Mutations in a nanobody against a bacterial protein-tyrosine-phosphatase

The nanobody covered a patch on a protein-tyrosine-phosphatase from Gammaproteobacteria where a strand runs beside helices, presenting exposed backbone, hydrophobic side chains and charged groups. All structures and binding changes described here were computed, and none was measured in the lab.

Target sequence: MSHPFDELVLEGSAALLFTPCPGTKTEALKDALLTLKQAGASAILTLMPREEMELNQVTDLPALCEELGLAWFHCPIEDDHAPRADFATAWQQQGPQIHQLLKEGKKVAIHCKGGSGRTGLVAAQILLERGIDKERVKQRIQALRPNALTLAPHQAYFQSLS

Starting nanobody: QVQLVESGGGSVQAGGSLRLSCAASGSTSRIVARAWFRQAPGKGREGVAVIGLGAHYADAVKGRFTISQDNAKNTLYLQMNSLKPEDTAMYYCAADEIYIKGLLLFDPEFYAYWGQGTQVTVSS

Predicted structure:
Amino acid sequence: MSHPFDELVLEGSAALLFTPCPGTKTEALKDALLTLKQAGASAILTLMPREEMELNQVTDLPALCEELGLAWFHCPIEDDHAPRADFATAWQQQGPQIHQLLKEGKKVAIHCKGGSGRTGLVAAQILLERGIDKERVKQRIQALRPNALTLAPHQAYFQSLS
Amino acid sequence: QVQLVESGGGSVQAGGSLRLSCAASGSTSRIVARAWFRQAPGKGREGVAVIGLGAHYADAVKGRFTISQDNAKNTLYLQMNSLKPEDTAMYYCAADEIYIKGLLLFDPEFYAYWGQGTQVTVSS
């Protein structure tokens, strides 16, 4: 069974792919990345802190992405926590590059461990930053990931966004 | 800030054809999903056809209805052939800025913009 993902399509054939951590499901890491590339991903956005990547044996993500011609972005969020200053610093640097890819009609795969809570939260931030109404963002994210935006720290962070 | 206006409704005998149009205006550049819904008296609103990455149809209209669009004119069309009395309904144009592949194509809750509707009446 190939690495799973769900696709949310935006203007210009751009898309966000919601996916669990490559290499932690039915395929090895490289094969899972190839599955995402074959689905059209141009970039992988990893939300797992480096220690979590070590625990899940996926520290090769950056090297394998480079090998496969995928851009790799790293904006870490501790599991079950709101994004903190390290995420904010990373997003200030990398968020504009992700938005540029979407403007060019490219697809970005977003993952945490399960592809739900943290993945849905960051996808929601991307949609808000693109000017989609906050209530509609929440509705759309939760249609794909019913448990996204349900943890109190995630709800508070999401509400604090403009 | 997207306005949708339907036209082309009317009365026709069973077996006839009608072509509905939906003109879109305003901030239309981010629209990626466009659809036709219908509502018969005393019933809920149901999806008829959706166009996004491709065209999709409700089973009741497959082979008889064709959805299409003219992006230069910001206009969505529904060609309705071989009309039946059960096609009688108010027909609504709908649109949204997000298309979720493989899910919820015919759920009216996932469309942000709606027209006022155009009546189609098919007599026996």

Numbering runs sequentially along each chain and follows no antibody scheme. The binder's CDR3 supplied most of the starting interface, pairing with the target's strand at E7 and V9 and reaching the helix that carries R136 and R140. Each design was made from, and compared with, the best one so far, called the working design. All mutations were in the binder.

The first design combined L53I in CDR2 with K101W and L103T in CDR3. L53 had packed against target V9, K101 had made a backbone hydrogen bond and a salt bridge with target E7, and L103 had no regular partner. Together the mutations were predicted to impair binding severely. The complex could not be placed reliably. Losing the charge opposite E7 may have mattered, but the mutations were not separated.

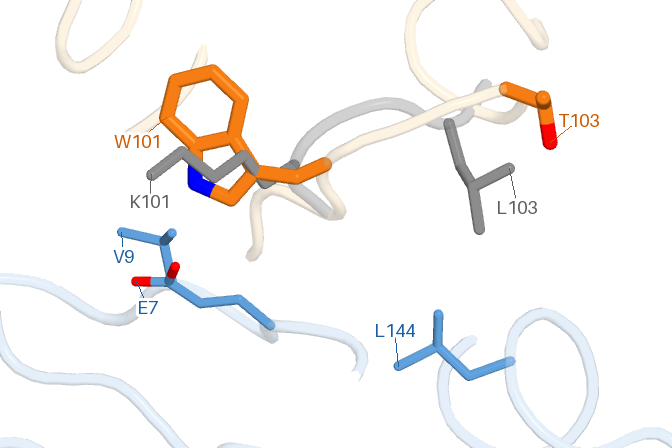
K101W and L103T near target E7, V9 and L144, with old side chains gray, new ones orange and target residues blue. Only one of the repeated predictions is pictured each time, with dashes for its possible hydrogen bonds; the discussion ignores those that don't recur across predictions.

Y99N changed a CDR3 tyrosine that lay against target V9 and hydrogen-bonded to it, backbone to backbone. The predicted consequence was much worse binding. No dependable pose emerged. Asparagine can make the same backbone bond, so the ring's packing probably helped secure the strand pairing.

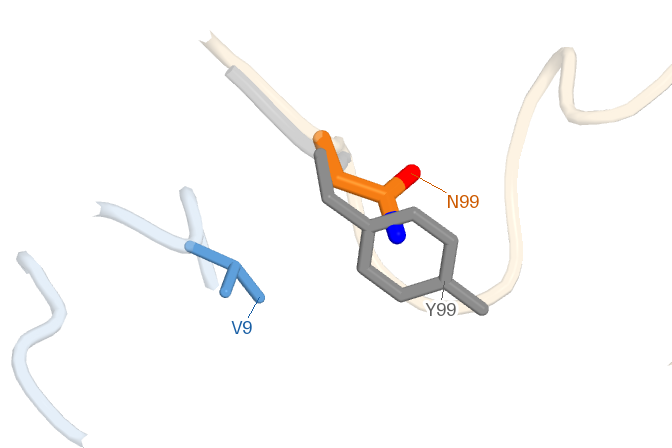
Y99N beside target V9.

S29A removed a CDR1 hydroxyl from a residue that only grazed target E11. With it, the binder's modelled hold was essentially unchanged. Alanine grazed E11 too, suggesting that the hydroxyl contributed little, although binder E109 lost its backbone hydrogen bond to target Q139. The mutation was not kept.

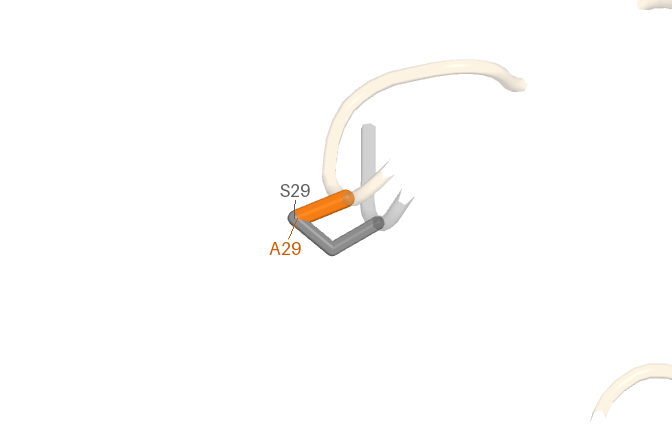
S29A, with no target residue close enough to draw.

R30L replaced a CDR1 arginine that hydrogen-bonded to the backbone of target R130. It was predicted to impair binding. The pose became uncertain, plausibly because a leucine side chain cannot donate that bond and suits these charged surroundings poorly.

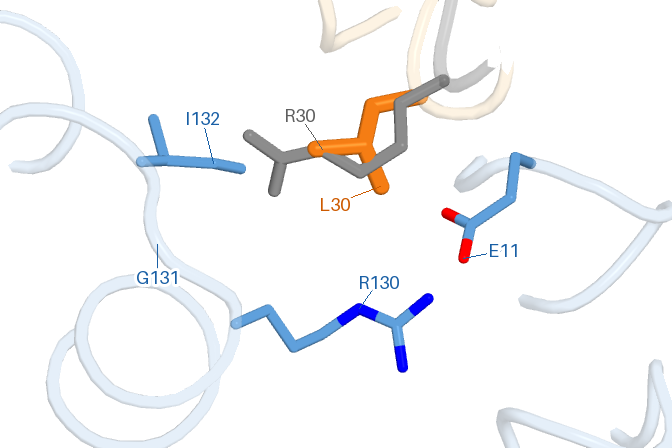
R30L near target E11, R130 and I132.

E109N, F110K and Y111N came together in CDR3. E109 had hydrogen-bonded to target Q139, and Y111 had brushed target R140. F110 had rested on target Q139, R140 and A143, with its backbone hydrogen-bonded to R140. Predicted binding worsened greatly. No clear arrangement remained. Trading a ring for a positive charge beside R140 was a plausible cause, though no mutation was isolated.

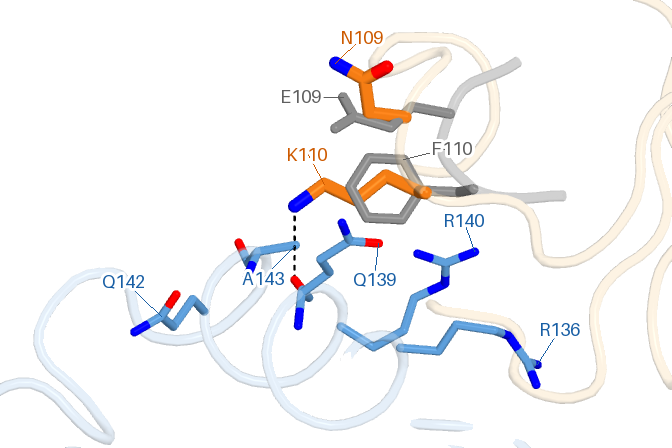
F110K and E109N near target R136, Q139, R140 and A143.

E97D shortened a CDR3 side chain that had only slight contact with target V9 and I132. The binder's computed hold loosened. Its position was no longer well defined, which such marginal contacts did not explain. Aspartate may have been less suited to the extended backbone here.

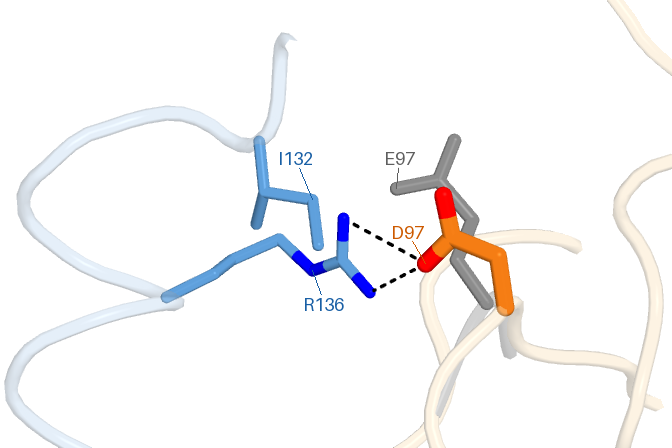
E97D near target I132 and R136.

K101R altered the lysine that packed against target E7 and bonded to both its backbone and its carboxylate, close to the like-charged target K107. The mutation was predicted to improve binding, and this variant became the working design. Arginine retained all these contacts and the proximity to K107. Its broad guanidinium group may have engaged E7 better, though the contacts showed no difference.

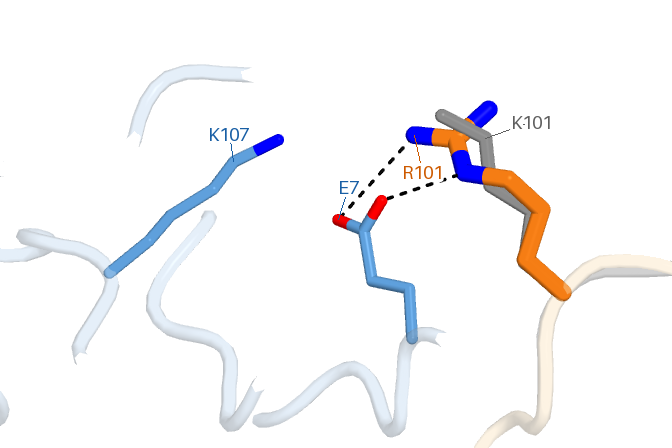
K101R with target E7 and K107.

L53N put an amide in place of the CDR2 leucine resting on target V9. The modelled result was far poorer binding. The binder had no trustworthy placement, suggesting that V9 needed a nonpolar cover. Isoleucine had also fared badly here, but only alongside other mutations.

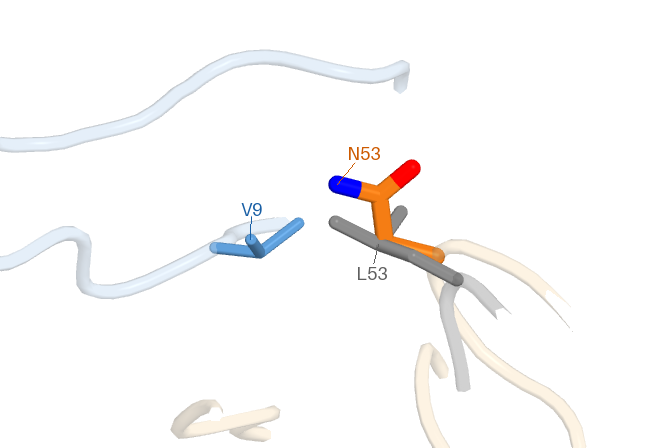
L53N beside target V9.

I100N changed the CDR3 isoleucine that packed against target L144. With it, the predicted hold loosened sharply. The model settled on no pose. An amide between the target's strand and helix would probably give up water without finding good partners.

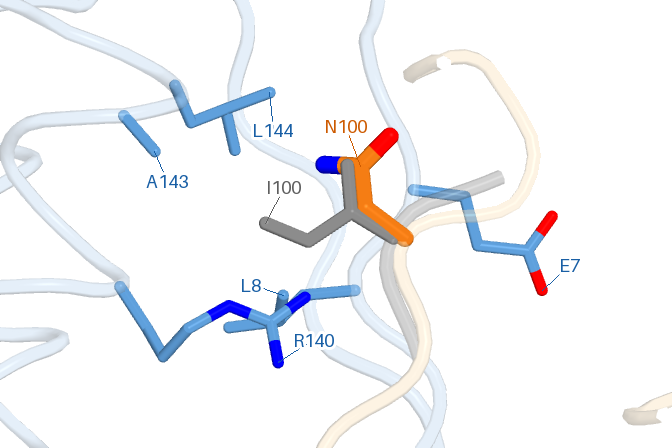
I100N among target L8, R140, A143 and L144.

I100E placed a carboxylate at that same contact with target L144. It was predicted to impair binding badly. The pose was again unreliable. Nearby target R140 evidently did not compensate, and both substitutions pointed to a need for hydrophobic packing.

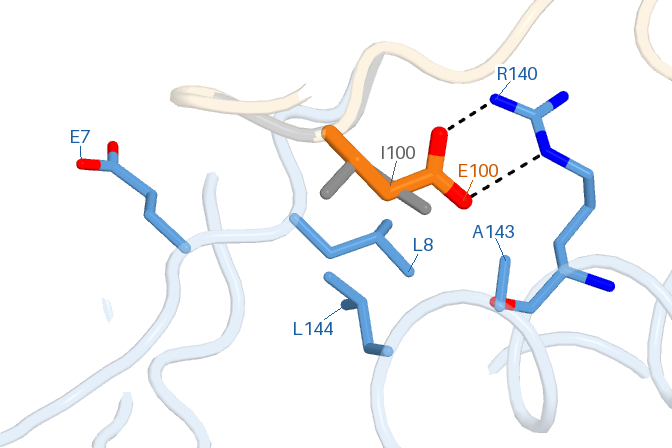
I100E among target E7, L8, R140 and L144.

E97I, I98L and E109Q were combined in CDR3. In the working design, E97 skimmed target V9, L10 and I132, while I98 nestled among target L8, L127, I132 and R140. The backbone of E109 hydrogen-bonded to target R136 and Q139. Predicted binding held about level, and the mutations were not adopted. I97 packed against I132, L98 kept the same neighbours, Q109 hydrogen-bonded to Q139, and binder R30 gained a salt bridge with target E11. Position 97 apparently did not require an acid, although gains and losses could have cancelled.

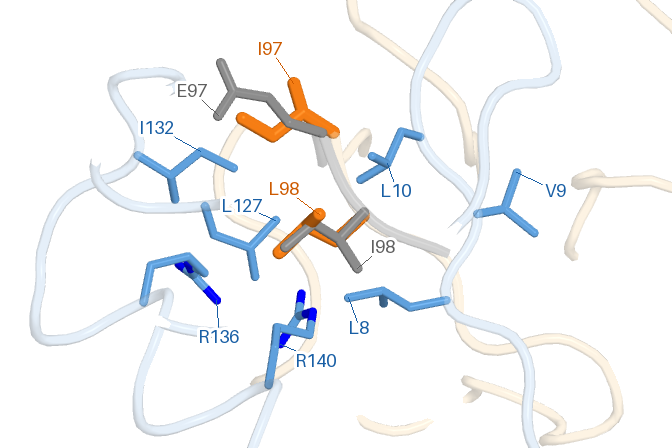
I98L and E97I near target L8, L127, I132 and R140.

The next design joined R30L, Y99R and R101P. R30 had lain against target E11 and the like-charged R130, bonding to the latter's backbone. Y99 and R101 had paired with target V9 and E7, with R101 also forming a salt bridge. The modelled hold became much looser. No credible pose was found. Proline lacks the backbone NH used in strand pairing, but R30L had already hurt alone and the tyrosine ring was also gone, so blame could not be assigned.

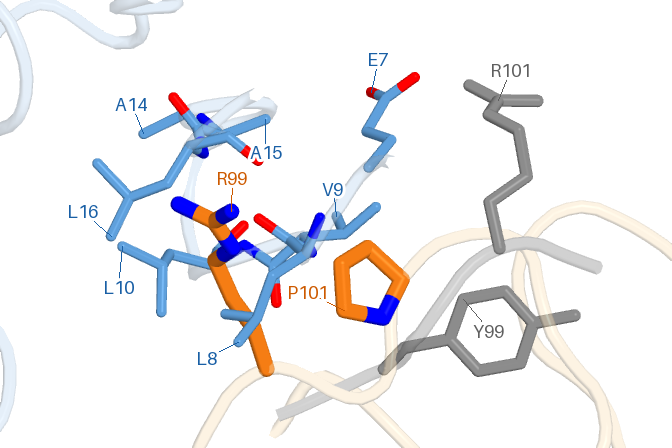
R101P and Y99R laid onto the earlier design's pose, near target E7, L8, V9 and L10.

I98D introduced an acid where isoleucine sat among target L8, L127, I132 and R140. It caused a large loss of predicted binding. The complex could not be modelled with confidence. Burying a charge in this mostly hydrophobic pocket was likely costly, consistent with leucine's apparent acceptance there.

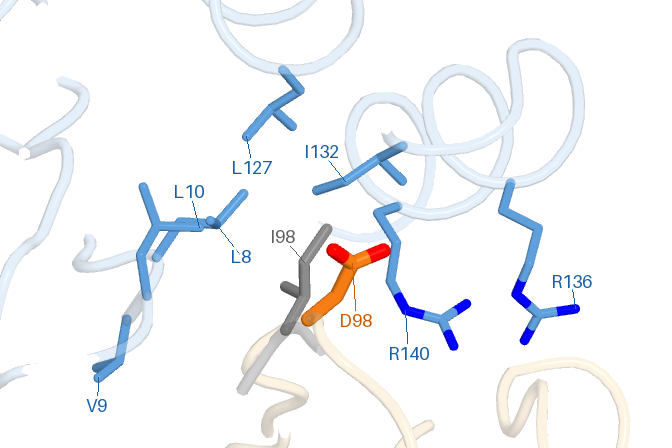
I98D laid onto the earlier design's pose, among target L8, L127, I132 and R140.

L103R, L104G and E109S followed, all in CDR3. L103 had just reached target A143, L104 had no lasting contact, and E109 had bonded through its backbone to target R136 and Q139. Computed binding improved, and all three entered the working design. R103 hydrogen-bonded to the backbone of A143, G104 stayed clear of the target, and S109 only brushed Q139 and R140. Binder I100 gained packing against target R140. The new arginine bond may have helped, but its contribution was not isolated.

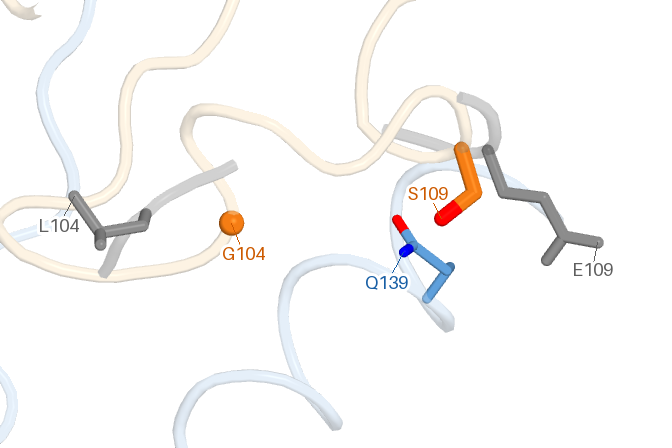
E109S and L104G, with target Q139.

R34M changed a CDR1 residue with no consistent target contact. With it, the predicted hold loosened. Methionine found no partner either, so contacts offered no explanation. The arginine may have supported the binder's own loops.

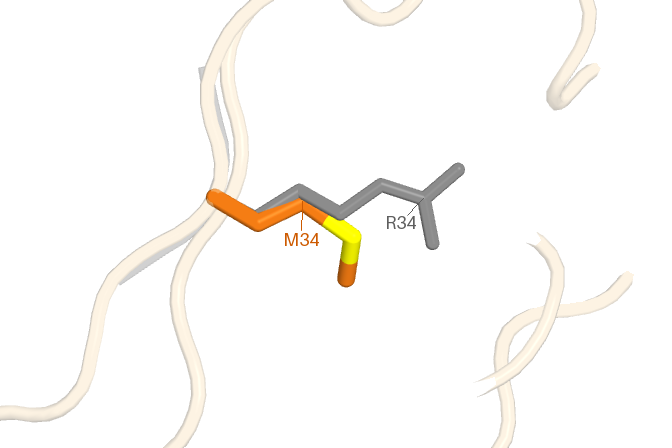
R34M, with no target residue close enough to draw.

G52A added a methyl group to a CDR2 residue that did not regularly touch the target. It was predicted to improve binding, and it was kept. Alanine made no lasting contact, and the only new feature was binder R30 approaching the like-charged target R130, which did not account for the gain. Alanine may have stiffened the loop next to L53.

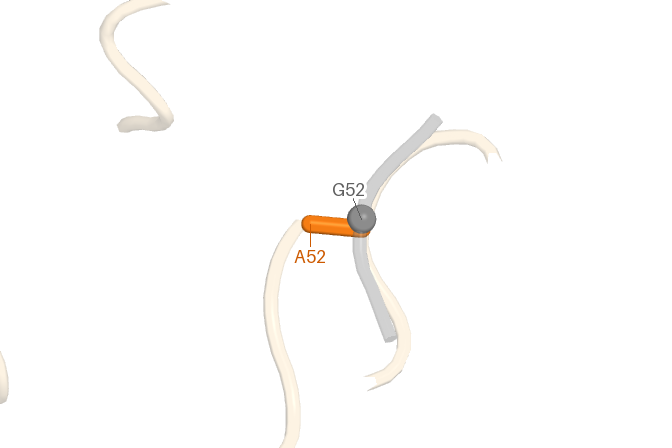
G52A, with no target residue close enough to draw.

The best design overall carried G52A, K101R, L103R, L104G and E109S. Its predicted binding was far better than that of the starting nanobody, and its interface was modelled with confidence.

Final nanobody: QVQLVESGGGSVQAGGSLRLSCAASGSTSRIVARAWFRQAPGKGREGVAVIALGAHYADAVKGRFTISQDNAKNTLYLQMNSLKPEDTAMYYCAADEIYIRGRGLFDPSFYAYWGQGTQVTVSS

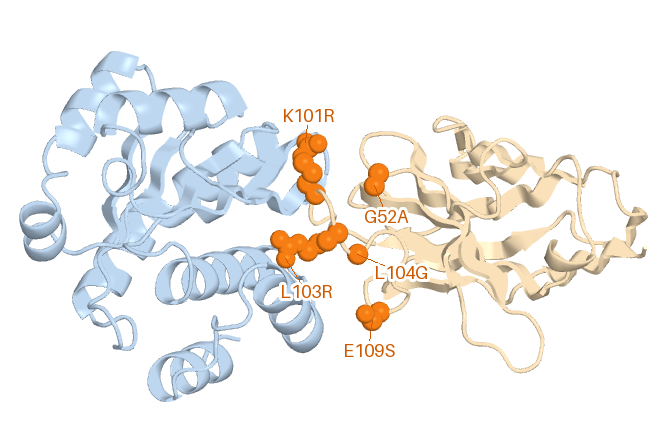
The final complex, with the target pale blue, the binder pale orange and side chains that differ from the start as orange spheres.

The predictions favored a hydrophobic centre anchored by backbone pairing of binder Y99 and R101 with target V9 and E7. They favored aliphatic side chains at 98, in the pocket of target L8, L127 and I132, and at 100, against target L144, with Y99 and L53 covering V9. Binder F110 on the helix and V32 on target L10 and E11 extended this packing, though neither was varied alone.

Around that centre, the predictions favored complementary charge, especially arginine at 101 opposite target E7. In the final model, binder R30 formed a salt bridge with target E11, and R103 formed one with target D6 while also contacting A143 and L144. Binder D96 paired with target R136 and R140, and E97 with R136. Behind the interface, alanine at 52 and arginine at 34 were preferred. The predictions argued most strongly against asparagine or acids in the hydrophobic centre, and also against leucine at 30 and aspartate at 97.